Side-chain changes in an antibody Fv against a Hyphomicrobiales membrane protein

The target was an integral membrane protein from Hyphomicrobiales, or possibly one domain of it. The site was mostly helical, mixing hydrophobic and charged residues.

Target sequence: MISNFIGWIFALLVVDPLQAEIQQQAERARLPVEIVRQSQACLTSQGPKLIERAAGDYGWAAATVVSIAIGHTAPAELLDGSDPQCAALVGALKGADEGA

Starting Fv: VH: EVQLQQSGPELVKPGASVKISCKASGYTFTYYNMNWMKQSPEKSLEWIGEIGSSSGITTDNQKFKAKATLTVDKSSSTAYMQLKSLTSEDSAVYYCARGFLYYWGQGTSVTVSS VL: DIVLTQSPASLAVSLGQRATISCRASESIGESFGNFLQWYQQKPGQPPKVLIYAVSGLESGVPARFSGSGSGTDFSLNIHPVEEDDIAMYFCQQNSPFSWTFGGGTKLEIK

All structures and binding outcomes were computational estimates, and none was measured. Numbering runs sequentially along each chain, not by an antibody convention. Binder residues are labelled heavy-chain or light-chain; unlabelled ones are the target's.

Step 1. Given heavy-chain R98F with light-chain S32D and N35L, the binder was predicted to bind far worse than the starting design. No reliable pose emerged. Heavy-chain R98 had formed a salt bridge with E52, which phenylalanine cannot do, and light-chain S32 had hydrogen-bonded to D16, which an aspartate would probably repel. Light-chain N35 had only grazed W8.

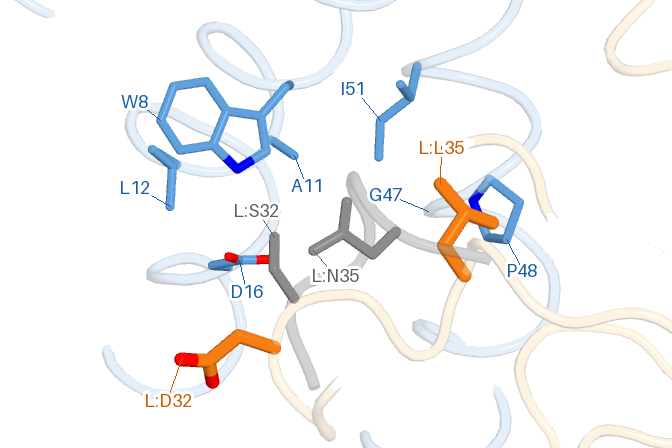
Light-chain S32D and N35L overlaid on the earlier pose near W8 and D16, with old side chains gray, new ones orange and target residues blue. Here and below, any dashes link polar atoms that lie close in one sampled model; the description keeps to bonds found in a majority of the models.

Step 2. The modelled interface after heavy-chain Y31K and light-chain S96K was plausibly less stable. The first change replaced packing against R53 with a positive charge close to that arginine, and the second removed a backbone hydrogen bond to N4. Either could have outweighed new contacts with M1.

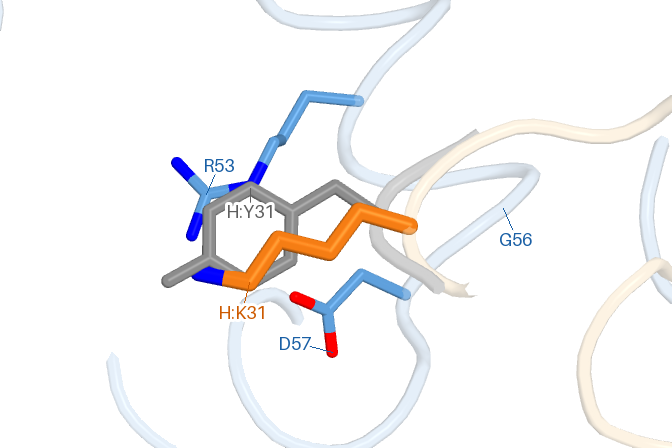
Heavy-chain Y31K beside R53, G56 and D57.

Step 3. Heavy-chain N33Y with light-chain F33M, against the best design so far: the predicted advantage stayed with the latter. The tyrosine traded a hydrogen bond to the A55 backbone for one to Y58 and added packing. The methionine kept V15 and reached P48 but left L43 and T44, perhaps fitting this largely hydrophobic patch less well than a ring.

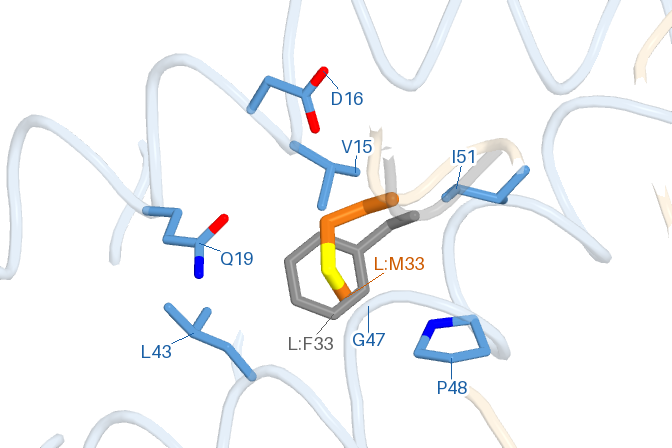
Light-chain F33M near V15, L43 and P48.

Step 4. The computed consequence of heavy-chain Y31F and light-chain F33Y was roughly preserved binding. Both positions stayed aromatic. The phenylalanine still lay against R53, while the tyrosine retained V15, L43 and the backbone hydrogen bond to D16.

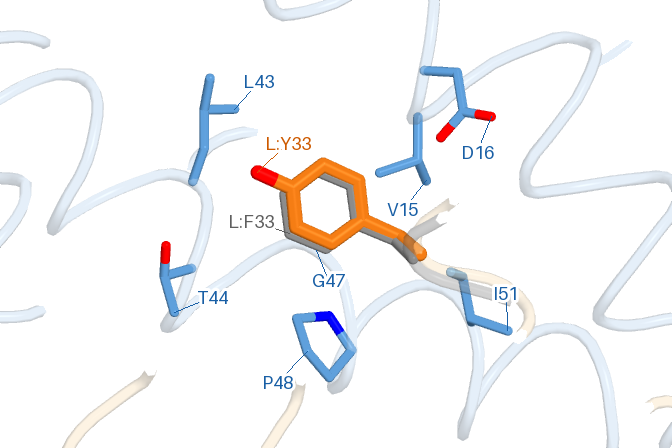
Light-chain F33Y near V15, D16 and L43.

Step 5. With heavy-chain G52F and light-chain W100I, the binder was expected to bind more avidly, and this became the best design so far. Where glycine had made no lasting contact, phenylalanine nestled against I2, S3, I6, G56 and Y58, plausibly filling vacant space. Heavy-chain N33 switched its hydrogen bond from A55 to S3. The isoleucine gave up tryptophan's packing with M1 and hydrogen bond to N4.

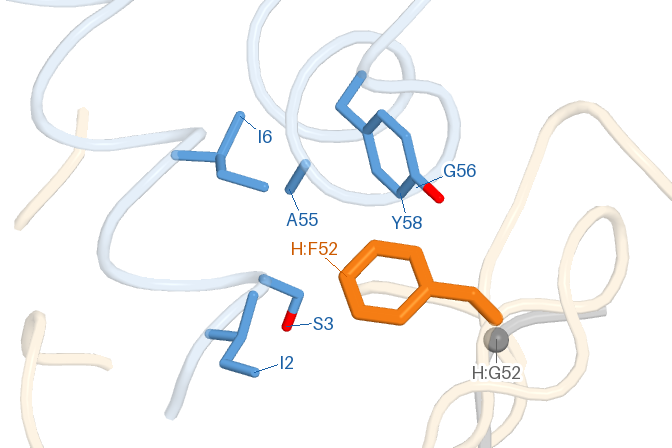
Heavy-chain G52F among I2, S3, I6, G56 and Y58.

Step 6. The binder bearing heavy-chain N33D and Y102P with light-chain I100P was predicted to stick far worse, and could not be placed reliably. Heavy-chain N33 had engaged S3 and G56, heavy-chain Y102 had lain against E52, and light-chain I100 had brushed N4. The prolines may have distorted both CDR3 loops.

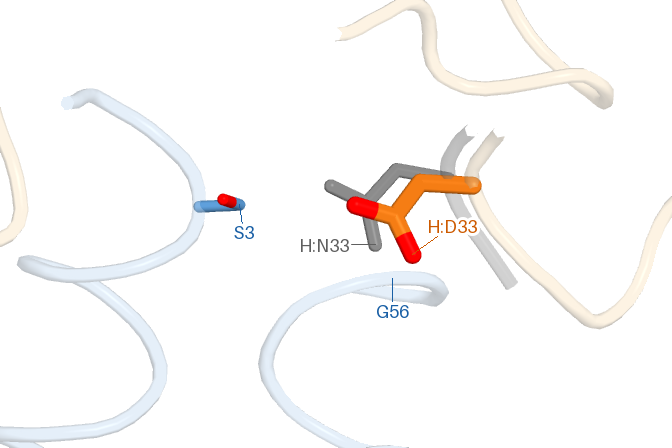
Heavy-chain N33D overlaid on the earlier pose near S3 and G56.

Step 7. Given heavy-chain N33P and light-chain F33L, binding was predicted to be much weaker. Proline kept G56 but could not hydrogen-bond to S3. Leucine held only V15, whereas the ring had also covered L43, G47, P48 and I51 and its backbone had bonded to D16.

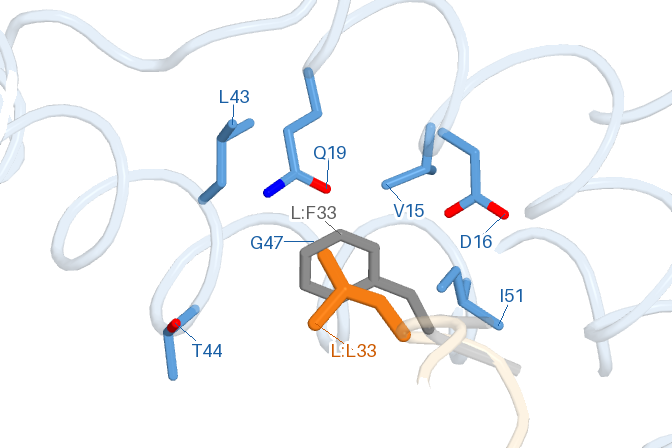
Light-chain F33L near V15, L43 and I51.

Step 8. After heavy-chain N33R and light-chain F33L, the modelled interface was plausibly far less stable. Arginine bonded to N4 instead of S3, and the neighboring heavy-chain contacts with I6 and Y58 loosened. Leucine merely skimmed the hydrophobic patch, again suggesting a poor substitute for the ring, though it was never tested alone.

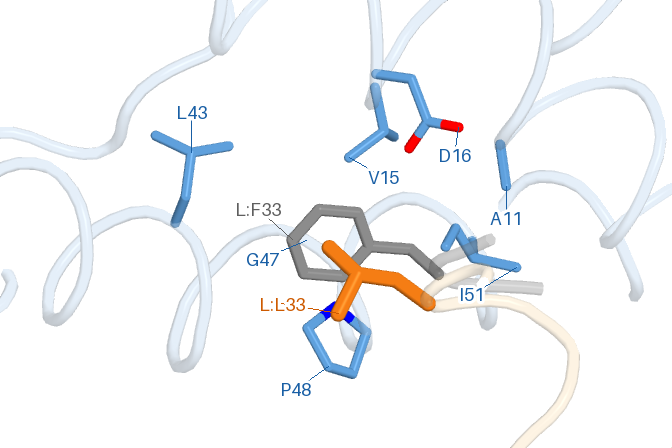
Light-chain F33L beside V15, G47 and I51.

Step 9. Heavy-chain S55V and G99K with light-chain N95S, against the best design so far: a large predicted advantage to the latter. The variant had no dependable pose. Valine lacked the hydroxyl that had bonded to Y58, and lysine may have crowded the glycine's place near E52. Light-chain N95 had had only slight contact with N4.

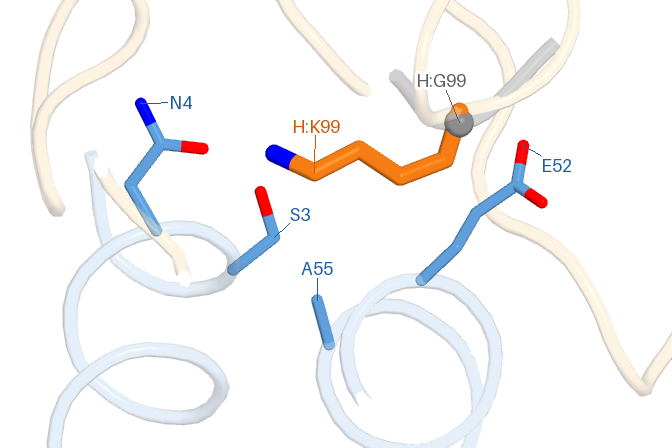
Heavy-chain G99K overlaid on the earlier pose near E52 and A55.

Step 10. The computed consequence of heavy-chain F100L with light-chain F36M and Y53L was strengthened binding, and all were carried forward. Heavy-chain L100 let go of A55 but kept I51, E52 and the backbone hydrogen bond to E52. Light-chain position 36 remained out of steady contact, and light-chain L53 drew back from T44, S45 and P48. Heavy-chain Y102 gained P48, but the contacts did not clearly explain the improvement.

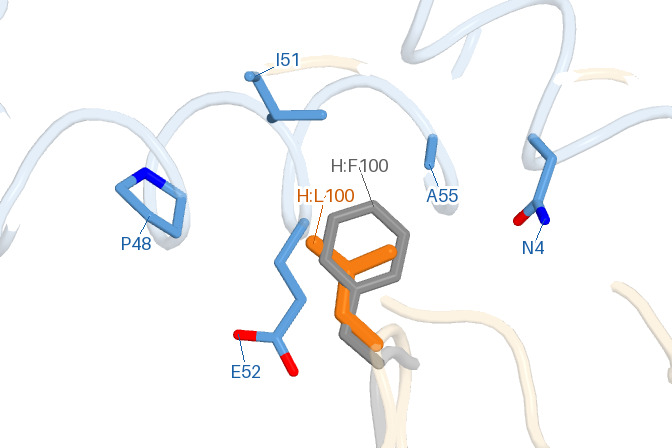
Heavy-chain F100L near I51, E52 and A55.

Step 11. With light-chain G34T and L53Q, the binder was expected to bind about as avidly as the best design so far, which was retained. Threonine settled against W8 and L12, and glutamine against P48, where contact had been faint. Lost contacts with Q19 and the S3 backbone may have offset this.

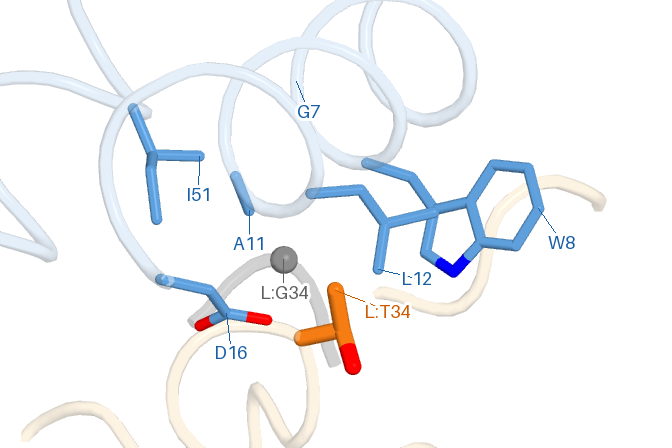
Light-chain G34T near W8 and L12.

Step 12. The binder bearing heavy-chain Y31Q and light-chain S56F was predicted to stick about equally well. Glutamine lay against R53 as tyrosine had, suggesting no need for a ring there. Phenylalanine, like serine, hardly reached T44.

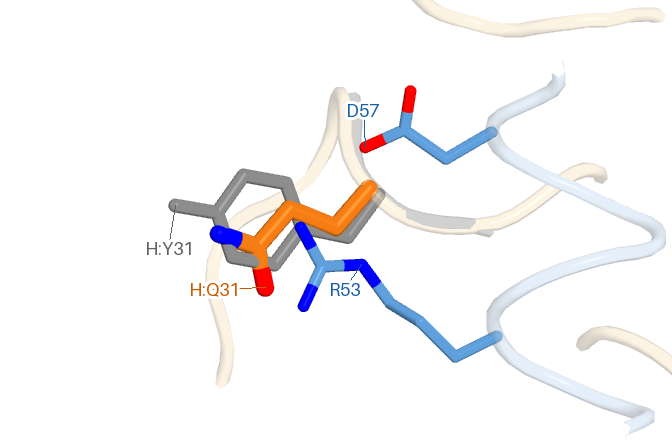
Heavy-chain Y31Q beside R53 and D57.

Step 13. Given heavy-chain Y32R and F52G, the binder was predicted to bind worse. Arginine kept tyrosine's contacts and added a salt bridge to E52, but brought positive charge near R53. Glycine abandoned I2, S3, G56 and Y58, probably reopening the space filled in step 5.

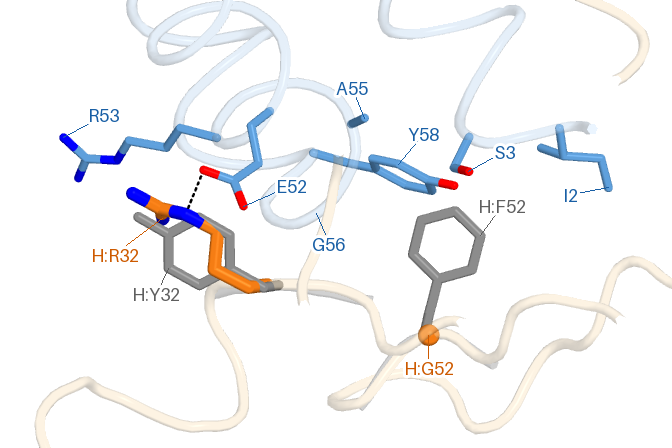
Heavy-chain Y32R and F52G with S3, E52, R53 and Y58.

Step 14. After heavy-chain Y31A, E50D and F52Y, the modelled interface was plausibly about as stable as before. Even alanine maintained contact with R53. The shorter aspartate still bonded to S3 but lost glutamate's bonds to the I2 and S3 backbone. Tyrosine preserved the ring's packing and added a hydrogen bond to the A55 backbone.

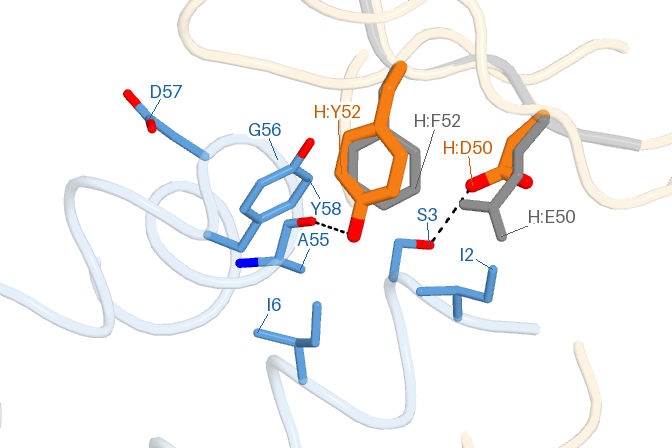
Heavy-chain F52Y and E50D near I2, S3, A55 and Y58.

Step 15. Heavy-chain Y31N and F52G, against the best design so far: the predicted advantage went to the latter. Asparagine only brushed R53, glycine again lost the ring's contacts, and heavy-chain N33 released S3 and G56. Since heavy-chain position 31 had tolerated other neutral residues, the missing ring seemed the likelier cause.

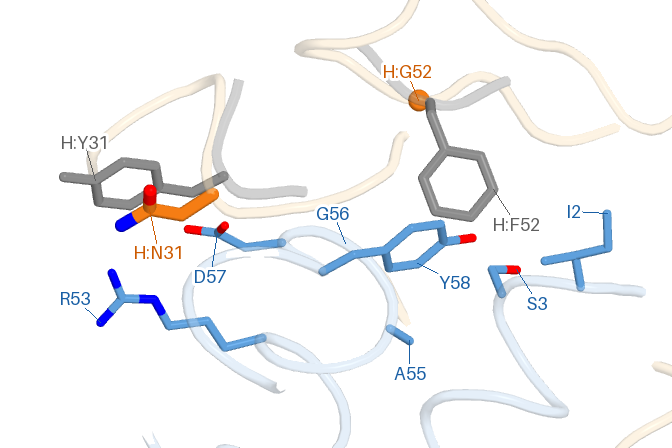
Heavy-chain F52G and Y31N with S3, R53, G56 and Y58.

Step 16. The computed consequence of heavy-chain Y32W with light-chain S32T and F98L was weakened binding. Tryptophan retained E52 and R53, and leucine grazed M1 as phenylalanine had. The clearest loss was serine's hydrogen bond to D16, for which the branched threonine may have been poorly positioned.

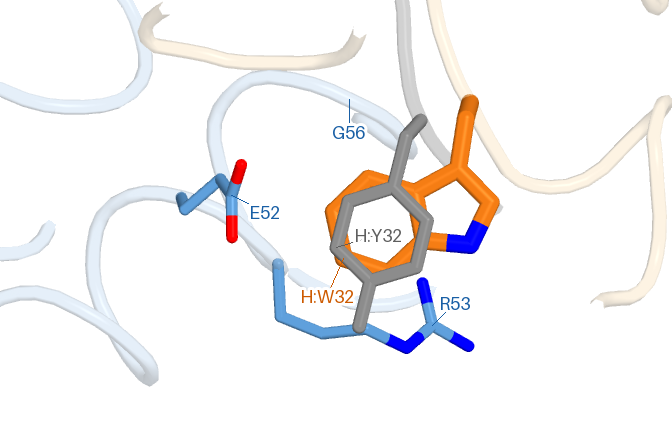
Heavy-chain Y32W beside E52 and R53.

Step 17. With heavy-chain Y31F and light-chain G34Q and S99G, the binder was expected to bind about as avidly as before. Phenylalanine kept R53, and glutamine added packing against W8, A11 and L12. In possible compensation, the new glycine lost a backbone hydrogen bond to N4, and heavy-chain bonds to I2 and S3 disappeared.

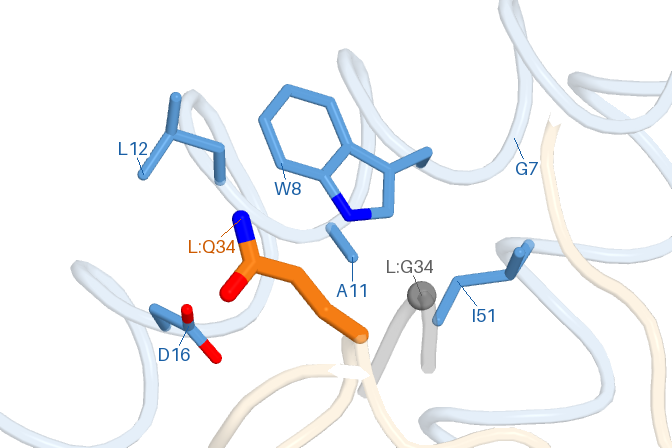
Light-chain G34Q near W8, A11 and L12.

Step 18. The binder bearing heavy-chain E50D and L100R was predicted to stick better, and both changes were kept. Aspartate gave up the hydrogen bonds to I2 and S3. Arginine preserved leucine's packing with I51 and E52 and the backbone bond to E52. Its charge might suit that glutamate, but it formed no salt bridge, so the contacts left the gain unexplained.

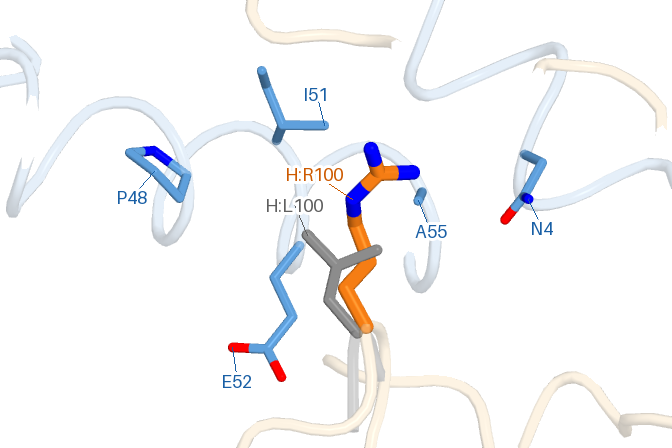
Heavy-chain L100R near I51 and E52.

The step 18 design was the best overall, with a confidently modelled interface and far better predicted binding than the start. It carried heavy-chain E50D, G52F and F100R with light-chain F36M, Y53L and W100I.

Final Fv: VH: EVQLQQSGPELVKPGASVKISCKASGYTFTYYNMNWMKQSPEKSLEWIGDIFSSSGITTDNQKFKAKATLTVDKSSSTAYMQLKSLTSEDSAVYYCARGRLYYWGQGTSVTVSS VL: DIVLTQSPASLAVSLGQRATISCRASESIGESFGNMLQWYQQKPGQPPKVLILAVSGLESGVPARFSGSGSGTDFSLNIHPVEEDDIAMYFCQQNSPFSITFGGGTKLEIK

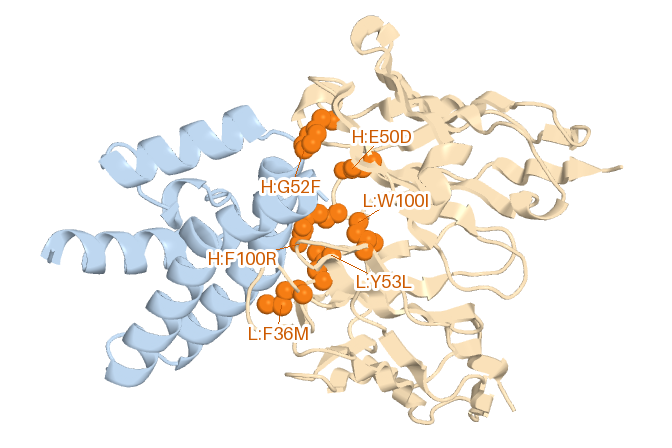
The final complex, with the target pale blue, the binder pale orange and side chains differing from the start as orange spheres.

Although changes were always tested in combination, the predictions favored aromatic rings at heavy-chain 52, against I2, S3, G56 and Y58, and at light-chain 33, against V15 and L43. They favored keeping the polar partners: heavy-chain R98 for E52, heavy-chain N33 for S3, heavy-chain S55 for Y58 and light-chain S32 for D16, plus the backbone bond from light-chain S96 to N4. Heavy-chain Y32 and Y102 flanked E52, while the best designs had leucine or arginine at heavy-chain 100. Heavy-chain 31 accepted several neutral residues, and extra packing from light-chain 34 brought no net gain.

The predictions argued against positive charge beside R53, negative charge beside D16, prolines at the loop positions tried, replacing heavy-chain N33, and removing the ring at heavy-chain 52 or light-chain 33.